Antibody variants against a YqcC family protein

A phenylalanine sits where a loop runs into a helix in the target, a YqcC family protein from Cellvibrionales. The site around it mixes helices with loops, and hydrophobic side chains with charged ones. Every structure and every verdict on binding here comes from prediction rather than measurement.

Target sequence: MTDKHIAVANVLIDIEAALRELQLWETQPPPPEALASTQPFALDTLSFTQWLQFLFLPRMQQMVHQQAELPANCQIASLAEEYFRAQAVSGEALIIQLRRIDTLLNG

Starting antibody Fv: VH: QVQLVQSGAEVKKPGASVKVSCKAFGYTFTSHDMHWVRQAPGQGLEWVGWISAFNGQTKYAQKFQGRVTMTRDTSISTAYMELSRLRSDDTAVYYCARNVQRMLLRWLDVWGQGTMVTVSS VL: DIQMTQSPSSVSASVGDRVTIACRASQDISIYLNWYQQRPGKAPQLLIYAASNLHSGVPSRFSGSGSGTDFTLTINSLQPEDFATYYCQQSYDALYTFGGGTKLEIK

Predicted starting complex, target first:
């Protein structure tokens, strides 16, 4: 397990905590067909926070556990900024963590 | 078979309040925001606000701030809009509409049948 | 608030005609623009989302285009059932706003 994998694992915990703090952590998963989308970011079936919770986090957790090569060229924080522009609440608690993981994955 | 069924027509006097209900069928109620849109006779569509069915967070159009309250009851898949201190220019059909969110994209895909609220002295 | 200006406010056309309806936003809203059709005495129905995507079941004679501030709804080969009022609506920020509507009358 590299230092990068350990750092990513810690940020994944903080991303979940931020989603819970914002009351955006869902208790029921989307339907299986929505999770099986072949589109980038499941853009045809999921909202941004559903993609984050049900696809991104589990996939990243799996990659960390398996010591797999982590993805690069991530700009998830900019997507979050766009998403929260149109929401009733500030997303800053989550956006901070997404900047951290973007930096780790792009370094 | 997604459907929104609204409560019946209301006649109110100025100064009163009205509470319109919108019951959802055929989908997971907590997965979609509910929007409210009104239309005065012969006029265009006017957005009132929205509520998250999941966590109850709300956003209202500026002109309704302080007069509108949106709530929901997740146990019966029902959203509510209450408008207080009614005036004659609040006479309109009030629609609920389901919001769909796909990544950053949002739209109102299913609308209730509308509830006529008439405010007259 | 983002203001949406529709033109024309009404139009008369014949069956088979091509009709265009314009919508202008008071600021850059990217592609976050939807179109709705409202037949007399009925609730509005979604027609086009994200500027150019046809909602399920919408006939291919309808198309949408534009981005930024200027958007167009086009109806090719107008049919009698297209007699309705058409509304644009921005979903760029948390406060949705509608255009004033365009009433299409069939000659």
């Amino acid at each position: 397990m590299t230092d990068k994998h350990i750092a990513v694992a810690n940020v994944l915990i903080d991303i979940e905590a931020a989603l819970r703090e914002l009351q955006l952590w869902e208790t029921q998963p989307p339907p299986p067909e929505a999770l099986a989308s072949t589109q980038p970011f499941a853009l045809d079936t999921l909202s941004f926070t559903q993609w984050l919770q049900f696809l991104f986090l589990p996939r990243m957790q799996q990659m960390v556990h398996q010591q797999a090569e982590l993805p690069a060229n991530c700009q998830i924080a900019s997507l979050a900024e766009e998403y929260f522009r149109a929401q009733a609440v500030s997303g800053e608690a989550l956006i901070i963590q997404l900047r951290r993981i973007d930096t780790l994955l792009n370094g | 078979q997604v459907q929104l069924v609204q409560s019946g027509a209301e006649v109110k006097k100025p100064g009163a309040s009205v509470k319109v209900s919108c019951k959802a069928f055929g989908y997971t109620f907590t997965s979609h925001d509910m929007h409210w849109v009104r239309q005065a006779p012969g006029q265009g569509l006017e957005w009132v606000g929205w509520i998250s069915a999941f966590n109850g967070q709300t956003k209202y159009a500026q002109k309704f701030q302080g007069r509108v309250t949106m709530t929901r009851d997740t146990s019966i898949s029902t959203a509510y809009m209450e408008l207080s201190r009614l005036r004659s220019d609040d006479t309109a059909v009030y629609y609920c509409a389901r919001n769909v969110q796909r990544m950053l994209l949002r739209w109102l895909d299913v609308w209730g049948q509308g509830t006529m609220v008439t405010v007259s002295s | 608030d983002i203001q949406m200006t529709q033109s024309p406010s009404s139009v008369s056309a014949s069956v088979g005609d091509r009709v265009t309806i314009a919508c202008r936003a008071s600021q850059d809203i990217s592609i976050y623009l939807n179109w709705y059709q409202q037949r007399p005495g009925k609730a509005p129905q979604l027609l086009i989302y994200a500027a150019s995507n046809l909602h399920s079941g919408v006939p291919s004679r309808f198309s949408g285009s534009g981005s930024g501030t200027d958007f167009t709804l086009t109806i090719n080969s107008l049919q009698p059932e297209d007699f309705a009022t058409y509304y644009c609506q921005q979903s760029y920020d948390a406060l949705y706003t509608f255009g004033g509507g365009t009433k299409l009358e069939i000659k």

Numbering runs sequentially along each chain. At the start, CDR-H3 lies between the target's F41–F48 and E82–A86 stretches. CDR-H2 meets target Q23–E26 and Q87–V89, and CDR-L3 rests on target R85 and A86. Each mutant is built on and compared with the baseline, the best design so far.

With heavy-chain R102Y applied, predicted binding is greatly reduced. This CDR-H3 arginine lies against target D44 and T45 and hydrogen-bonds to the D44 backbone. The mutant cannot be placed reliably on the target; a rigid ring presumably makes a poor substitute for a long, flexible hydrogen-bond donor.

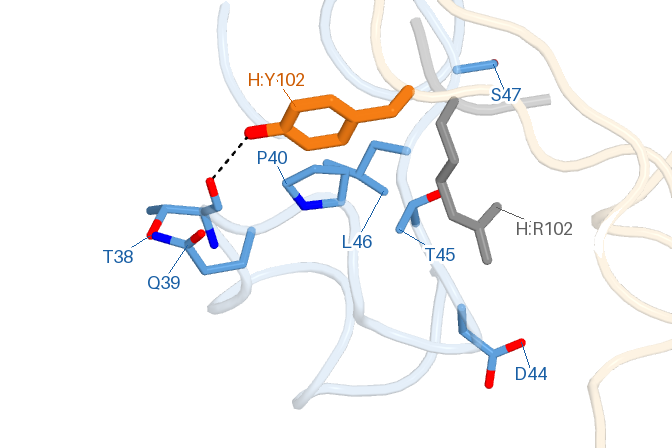
Heavy-chain R102Y near target D44 and T45, with the old side chain gray, the new one orange and target residues blue. Here and below, any dashes link polar atoms that lie close in one sampled model; the discussion ignores those that don't recur across predictions.

The modelled grip of the heavy-chain T58S and R106D mutant loosens sharply, and no dependable pose remains. Heavy-chain T58 only grazes target A88, whereas heavy-chain R106 contacts target A86 and bonds to its backbone. Aspartate cannot donate that bond, making it the likelier cause, though the mutations are not separated.

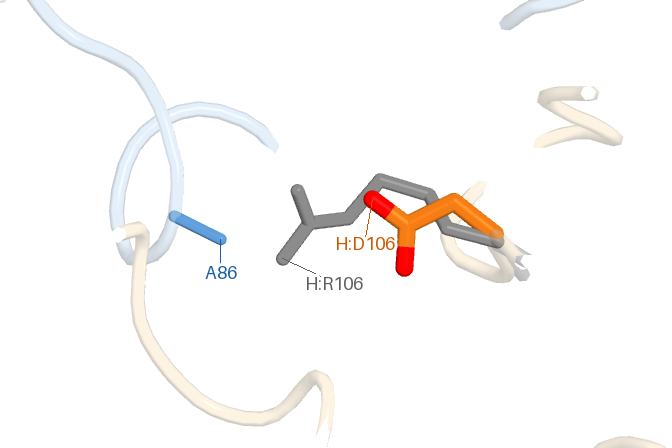
Heavy-chain R106D beside target A86.

The binder with heavy-chain M103F is a stronger predicted hit and becomes the baseline. The CDR-H3 methionine touches target F41, L43 and F48 and pairs backbones with L46. Phenylalanine keeps all this, reaches target W51 and L79, and adds a backbone bond to F48, which heavy-chain L104 now also touches. The ring appears to fill a hydrophobic pocket more completely.

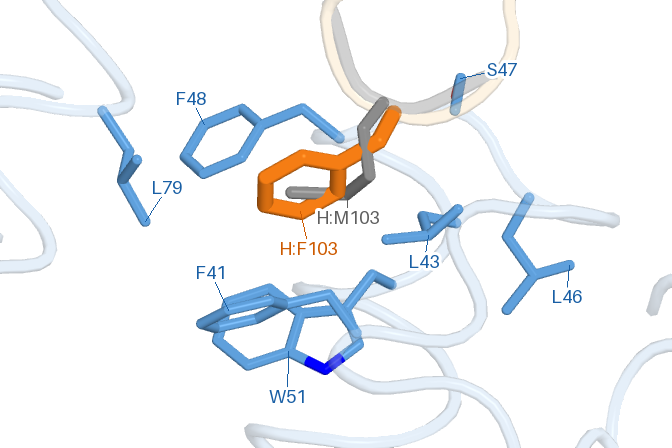
Heavy-chain M103F among target F41, L43, F48, W51 and L79.

With heavy-chain R102N, binding is expected to fall steeply. The pose shifts, and asparagine bonds to the backbone of target A72 in place of the contacts with D44 and T45. It can donate a hydrogen bond, but perhaps lacks the reach or charge to hold the original arrangement.

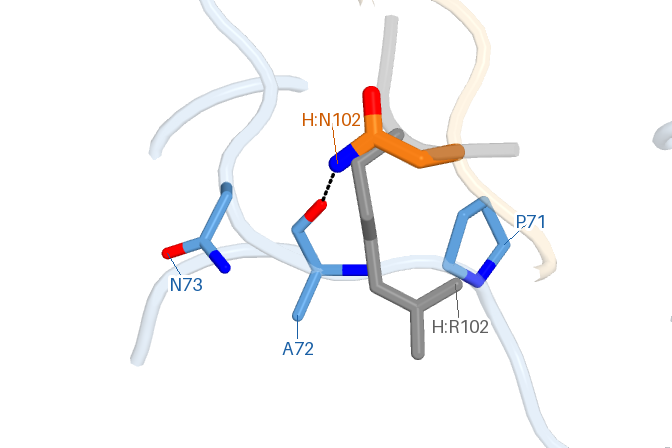
Heavy-chain R102N near target P71, A72 and N73, with the old binder laid onto the new pose.

The predicted grip of the heavy-chain L104F and light-chain Y32F mutant is far looser. The leucine nestles against target F48, E82 and Y83, and the CDR-L1 tyrosine hydrogen-bonds to E82. Crowding at the former or loss of the latter's hydroxyl could be responsible, but there is no trustworthy structure to consult.

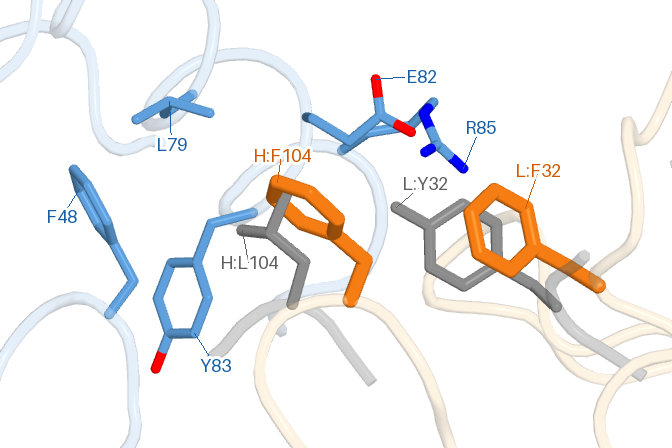
Heavy-chain L104F and light-chain Y32F near target F48, E82 and Y83.

Combining heavy-chain R102Y with light-chain Y32R gives a much weaker computed hit, with no settled placement. The side chains that bond to the target's D44 backbone and to E82 are both replaced. Since the heavy-chain mutation is very damaging alone, this says little about the light-chain arginine.

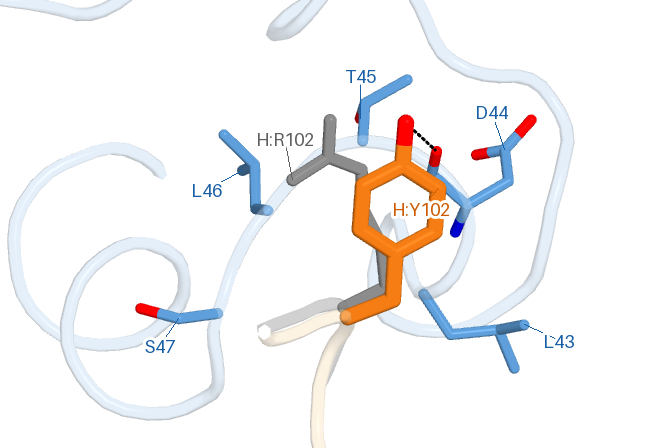
Heavy-chain R102Y beside target L43 through S47.

With heavy-chain F103Y applied, modelled binding is reduced. Tyrosine preserves the backbone bonds and still meets target F41, L43 and L79, but no longer packs against F48 or W51. Its polar hydroxyl probably keeps the ring from seating as well in these oily surroundings.

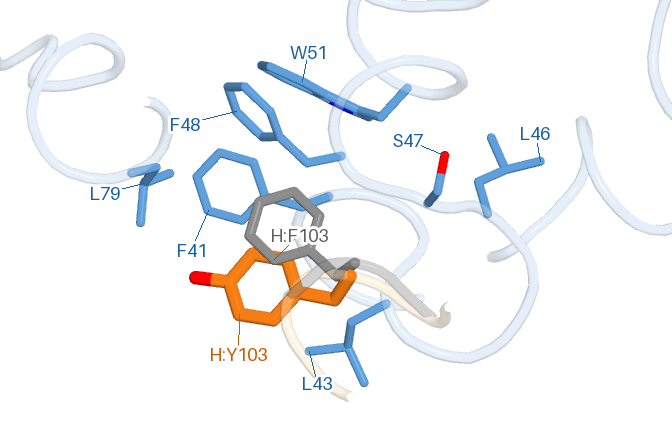
Heavy-chain F103Y among target F41, F48, W51 and L79.

The computed grip of the heavy-chain N55G mutant tightens, and the mutation is carried forward. The CDR-H2 asparagine bonds to the backbone of target Q23, which glycine scarcely reaches. In exchange, heavy-chain F54 picks up contact with target L24, and heavy-chain Q101 hydrogen-bonds to target Q87. Glycine may let the loops settle in a way that outweighs the lost bond.

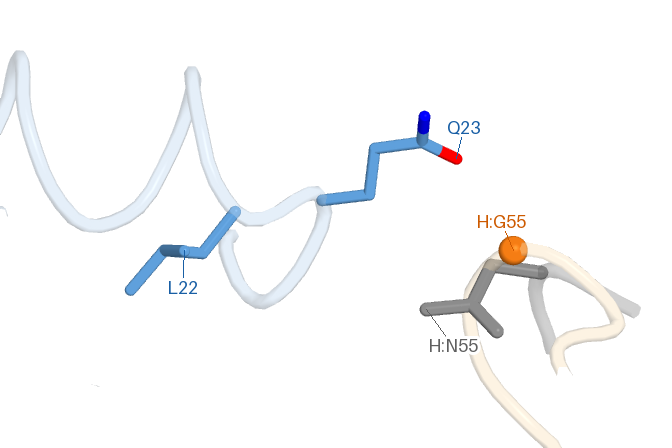
Heavy-chain N55G beside target L22 and Q23.

The binder with heavy-chain F103N is a far weaker predicted hit. Of the ring's contacts, only packing with target L43 and the backbone bond to L46 survive. Heavy-chain L104 also loses target F48, and light-chain Y32 stops packing against target E82. A small polar residue seems to leave the pocket unfilled and its neighbours unsupported.

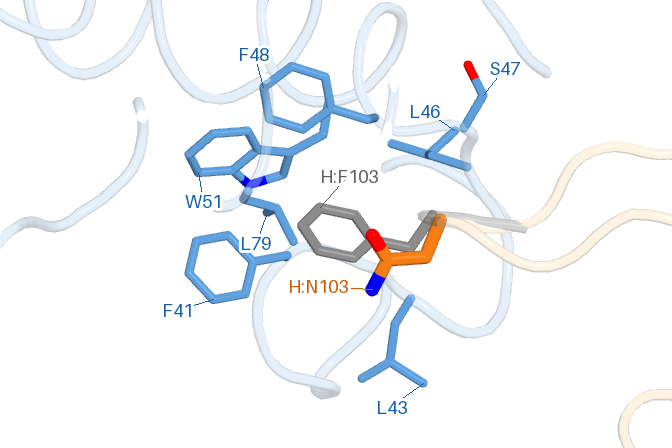
Heavy-chain F103N among target F41, L43, L46 and F48.

With heavy-chain Q57N and L104M, expected binding declines. Shortening the CDR-H2 glutamine reduces its packing against target V89 to a faint touch on A88 and V89. Methionine keeps the leucine's partners and adds target L79. Either mutation could carry the cost, and the added contact does not make the pair worthwhile.

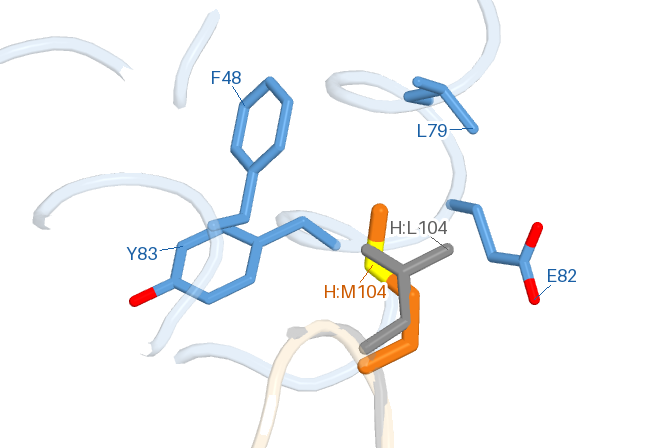
Heavy-chain L104M among target F48, L79, E82 and Y83.

The modelled grip of the heavy-chain R102N and R106N mutant slackens greatly, leaving its position uncertain. The arginines bond to the target backbone at D44 and A86, respectively. Asparagine is probably too short to stand in, although the first mutation is already costly alone.

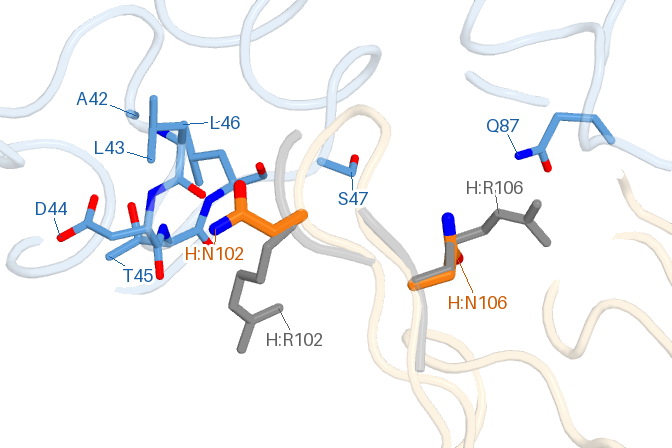
Heavy-chain R102N and R106N near target D44, T45 and Q87, with the mutant laid onto the earlier pose.

Light-chain Y32K gives a predicted hit comparable to the baseline and is not kept. Lysine trades the tyrosine's hydrogen bond and packing at target E82 for a salt bridge. It also sits near the positive target R85, to which light-chain Y92 loses its backbone bond, so gains and losses plausibly cancel.

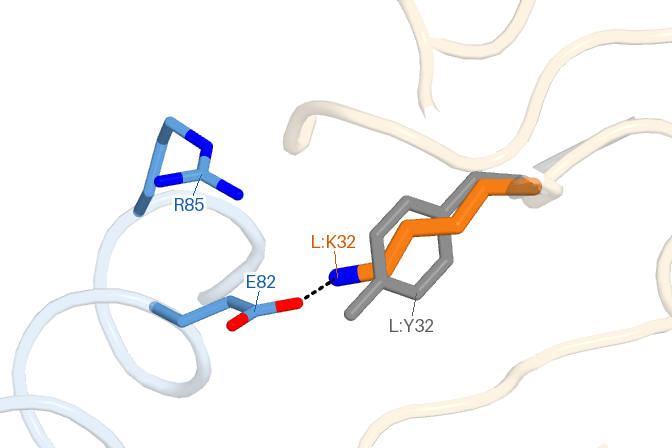
Light-chain Y32K near target E82 and R85.

With heavy-chain F54Y applied, computed binding is maintained, and the baseline stands. This CDR-H2 ring stays against target L24, while its packing with E26 becomes a hydrogen bond. That bond may offer little over the ones glutamate can make with water.

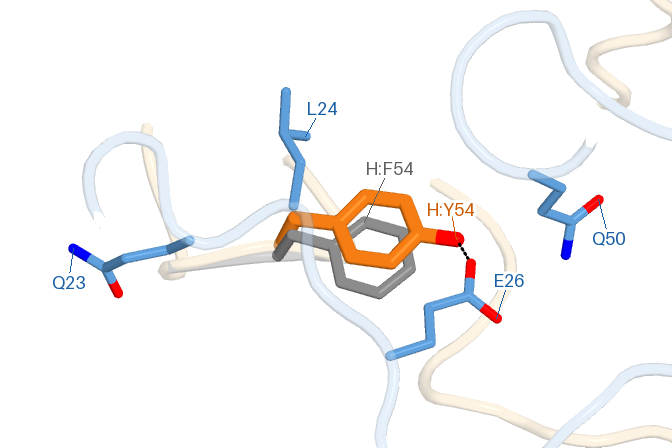
Heavy-chain F54Y beside target L24 and E26.

The expected grip of the light-chain Y92D and D93W mutant loosens drastically. In CDR-L3, the tyrosine leans on target R85 and bonds to it through its own backbone, while the aspartate only brushes target R85 and A86. Lost aromatic packing or added bulk could matter, but no credible pose emerges to tell which.

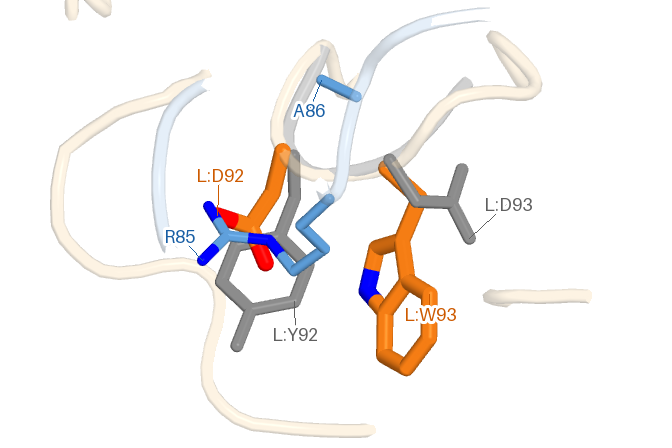
Light-chain Y92D and D93W near target R85 and A86, with the mutant laid onto the earlier pose.

The binder with heavy-chain F103M is a much weaker modelled hit. Returning to methionine gives up target W51, L79 and the backbone bond to F48, and heavy-chain L104 loses target F48 too. Hydrophobicity alone apparently cannot match the broad, flat ring.

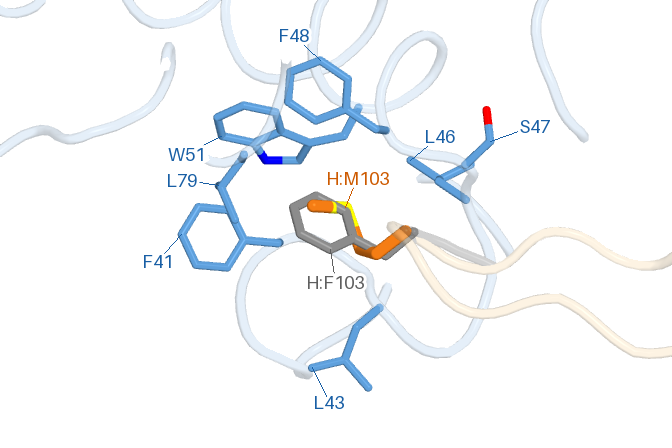
Heavy-chain F103M among target F48, W51 and L79.

With heavy-chain W50F and Q57R, predicted binding is enhanced, and both CDR-H2 mutations join the baseline. The smaller ring keeps target A88 but releases Q87. Arginine retains target V89, adds A88 and hydrogen-bonds to the L22 backbone. Its length plausibly suits that span, but neither mutation is tested alone.

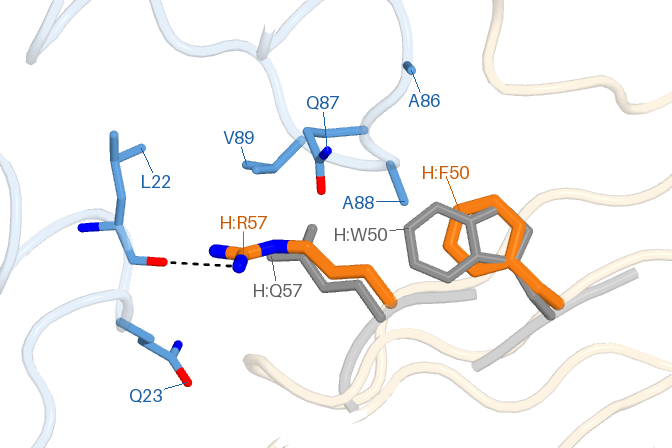
Heavy-chain W50F and Q57R near target L22, Q87, A88 and V89.

The computed grip of the heavy-chain Q101F and F103M mutant loosens. The new phenylalanine keeps target S47 and Y83 but swaps the hydrogen bond to Q87 for packing with A86 and Q87. Methionine reaches target W51 this time, yet still misses L79. Heavy-chain R106 bonds to the target's E82 backbone but nears the like-charged R85, and light-chain Y32 loses packing with target E82. Methionine is unfavorable alone, so the phenylalanine's own effect is unclear.

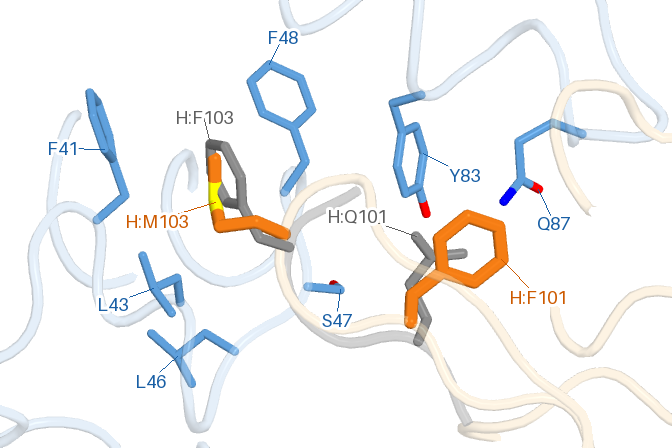
Heavy-chain Q101F and F103M near target F41, F48, Y83 and Q87.

Heavy-chain D33K gives a weaker predicted hit. The CDR-H1 aspartate hardly meets target Q87, whereas lysine bonds to it and to the A86 backbone. Heavy-chain F54 gains target Q23, and heavy-chain R106 again bonds to the target's E82 backbone while approaching R85. However, heavy-chain Q101 loses its bond to target Q87, and packing lapses between heavy-chain R57 and target A88 and between light-chain Y32 and target E82. Lysine seems to displace useful contacts while adding charge to an arginine-rich surface.

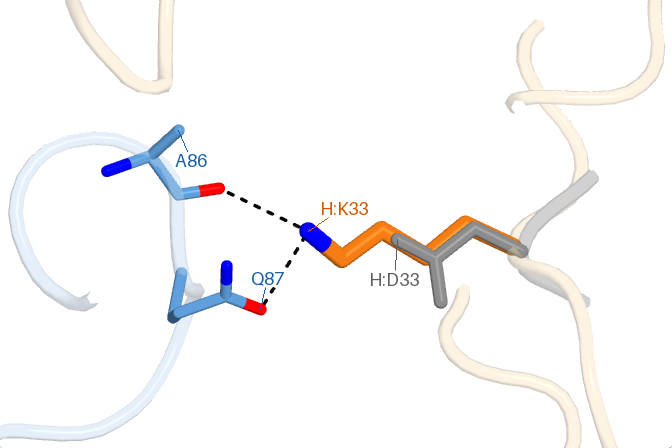
Heavy-chain D33K beside target A86 and Q87.

The best design overall carries heavy-chain W50F, N55G, Q57R and M103F. It is predicted to bind far better than the start, with a confidently modelled interface.

Final sequence: VH: QVQLVQSGAEVKKPGASVKVSCKAFGYTFTSHDMHWVRQAPGQGLEWVGFISAFGGRTKYAQKFQGRVTMTRDTSISTAYMELSRLRSDDTAVYYCARNVQRFLLRWLDVWGQGTMVTVSS VL: DIQMTQSPSSVSASVGDRVTIACRASQDISIYLNWYQQRPGKAPQLLIYAASNLHSGVPSRFSGSGSGTDFTLTINSLQPEDFATYYCQQSYDALYTFGGGTKLEIK

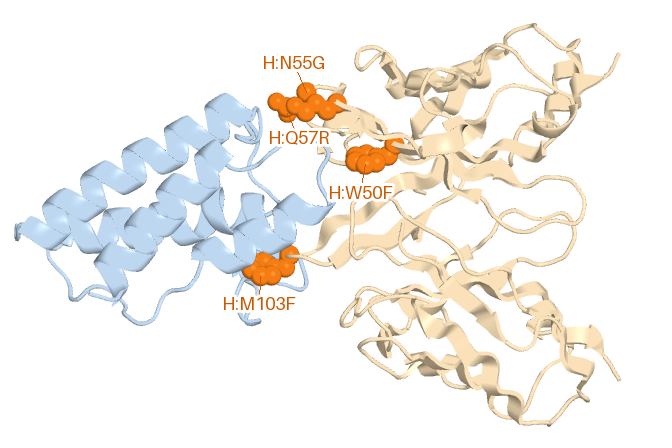
The final complex, with the target pale blue, the binder pale orange and side chains that differ from the start as orange spheres.

The predictions favor an interface centred on CDR-H3. Heavy-chain position 103 wants phenylalanine, set among target F41, L43, F48, W51 and L79 and pairing backbones with L46 and F48; methionine, tyrosine and asparagine all fare worse. Heavy-chain 102 prefers arginine to tyrosine or asparagine, although its final contact, with target T45 alone, does not fully explain why. Heavy-chain Q101, L104 and R106 and light-chain Y92 are worth retaining, on the weaker evidence of combined mutations.

In CDR-H2, the models favor glycine at heavy-chain 55, and phenylalanine at 50 together with arginine at 57, facing target L22, A88 and V89. Heavy-chain 54 accepts phenylalanine or tyrosine, and light-chain 32 can meet target E82 with tyrosine or lysine. The predictions argue against polar groups in the hydrophobic pocket, shorter replacements for the CDR-H3 arginines, and lysine at heavy-chain 33, whose new hydrogen bonds come with the loss of established contacts.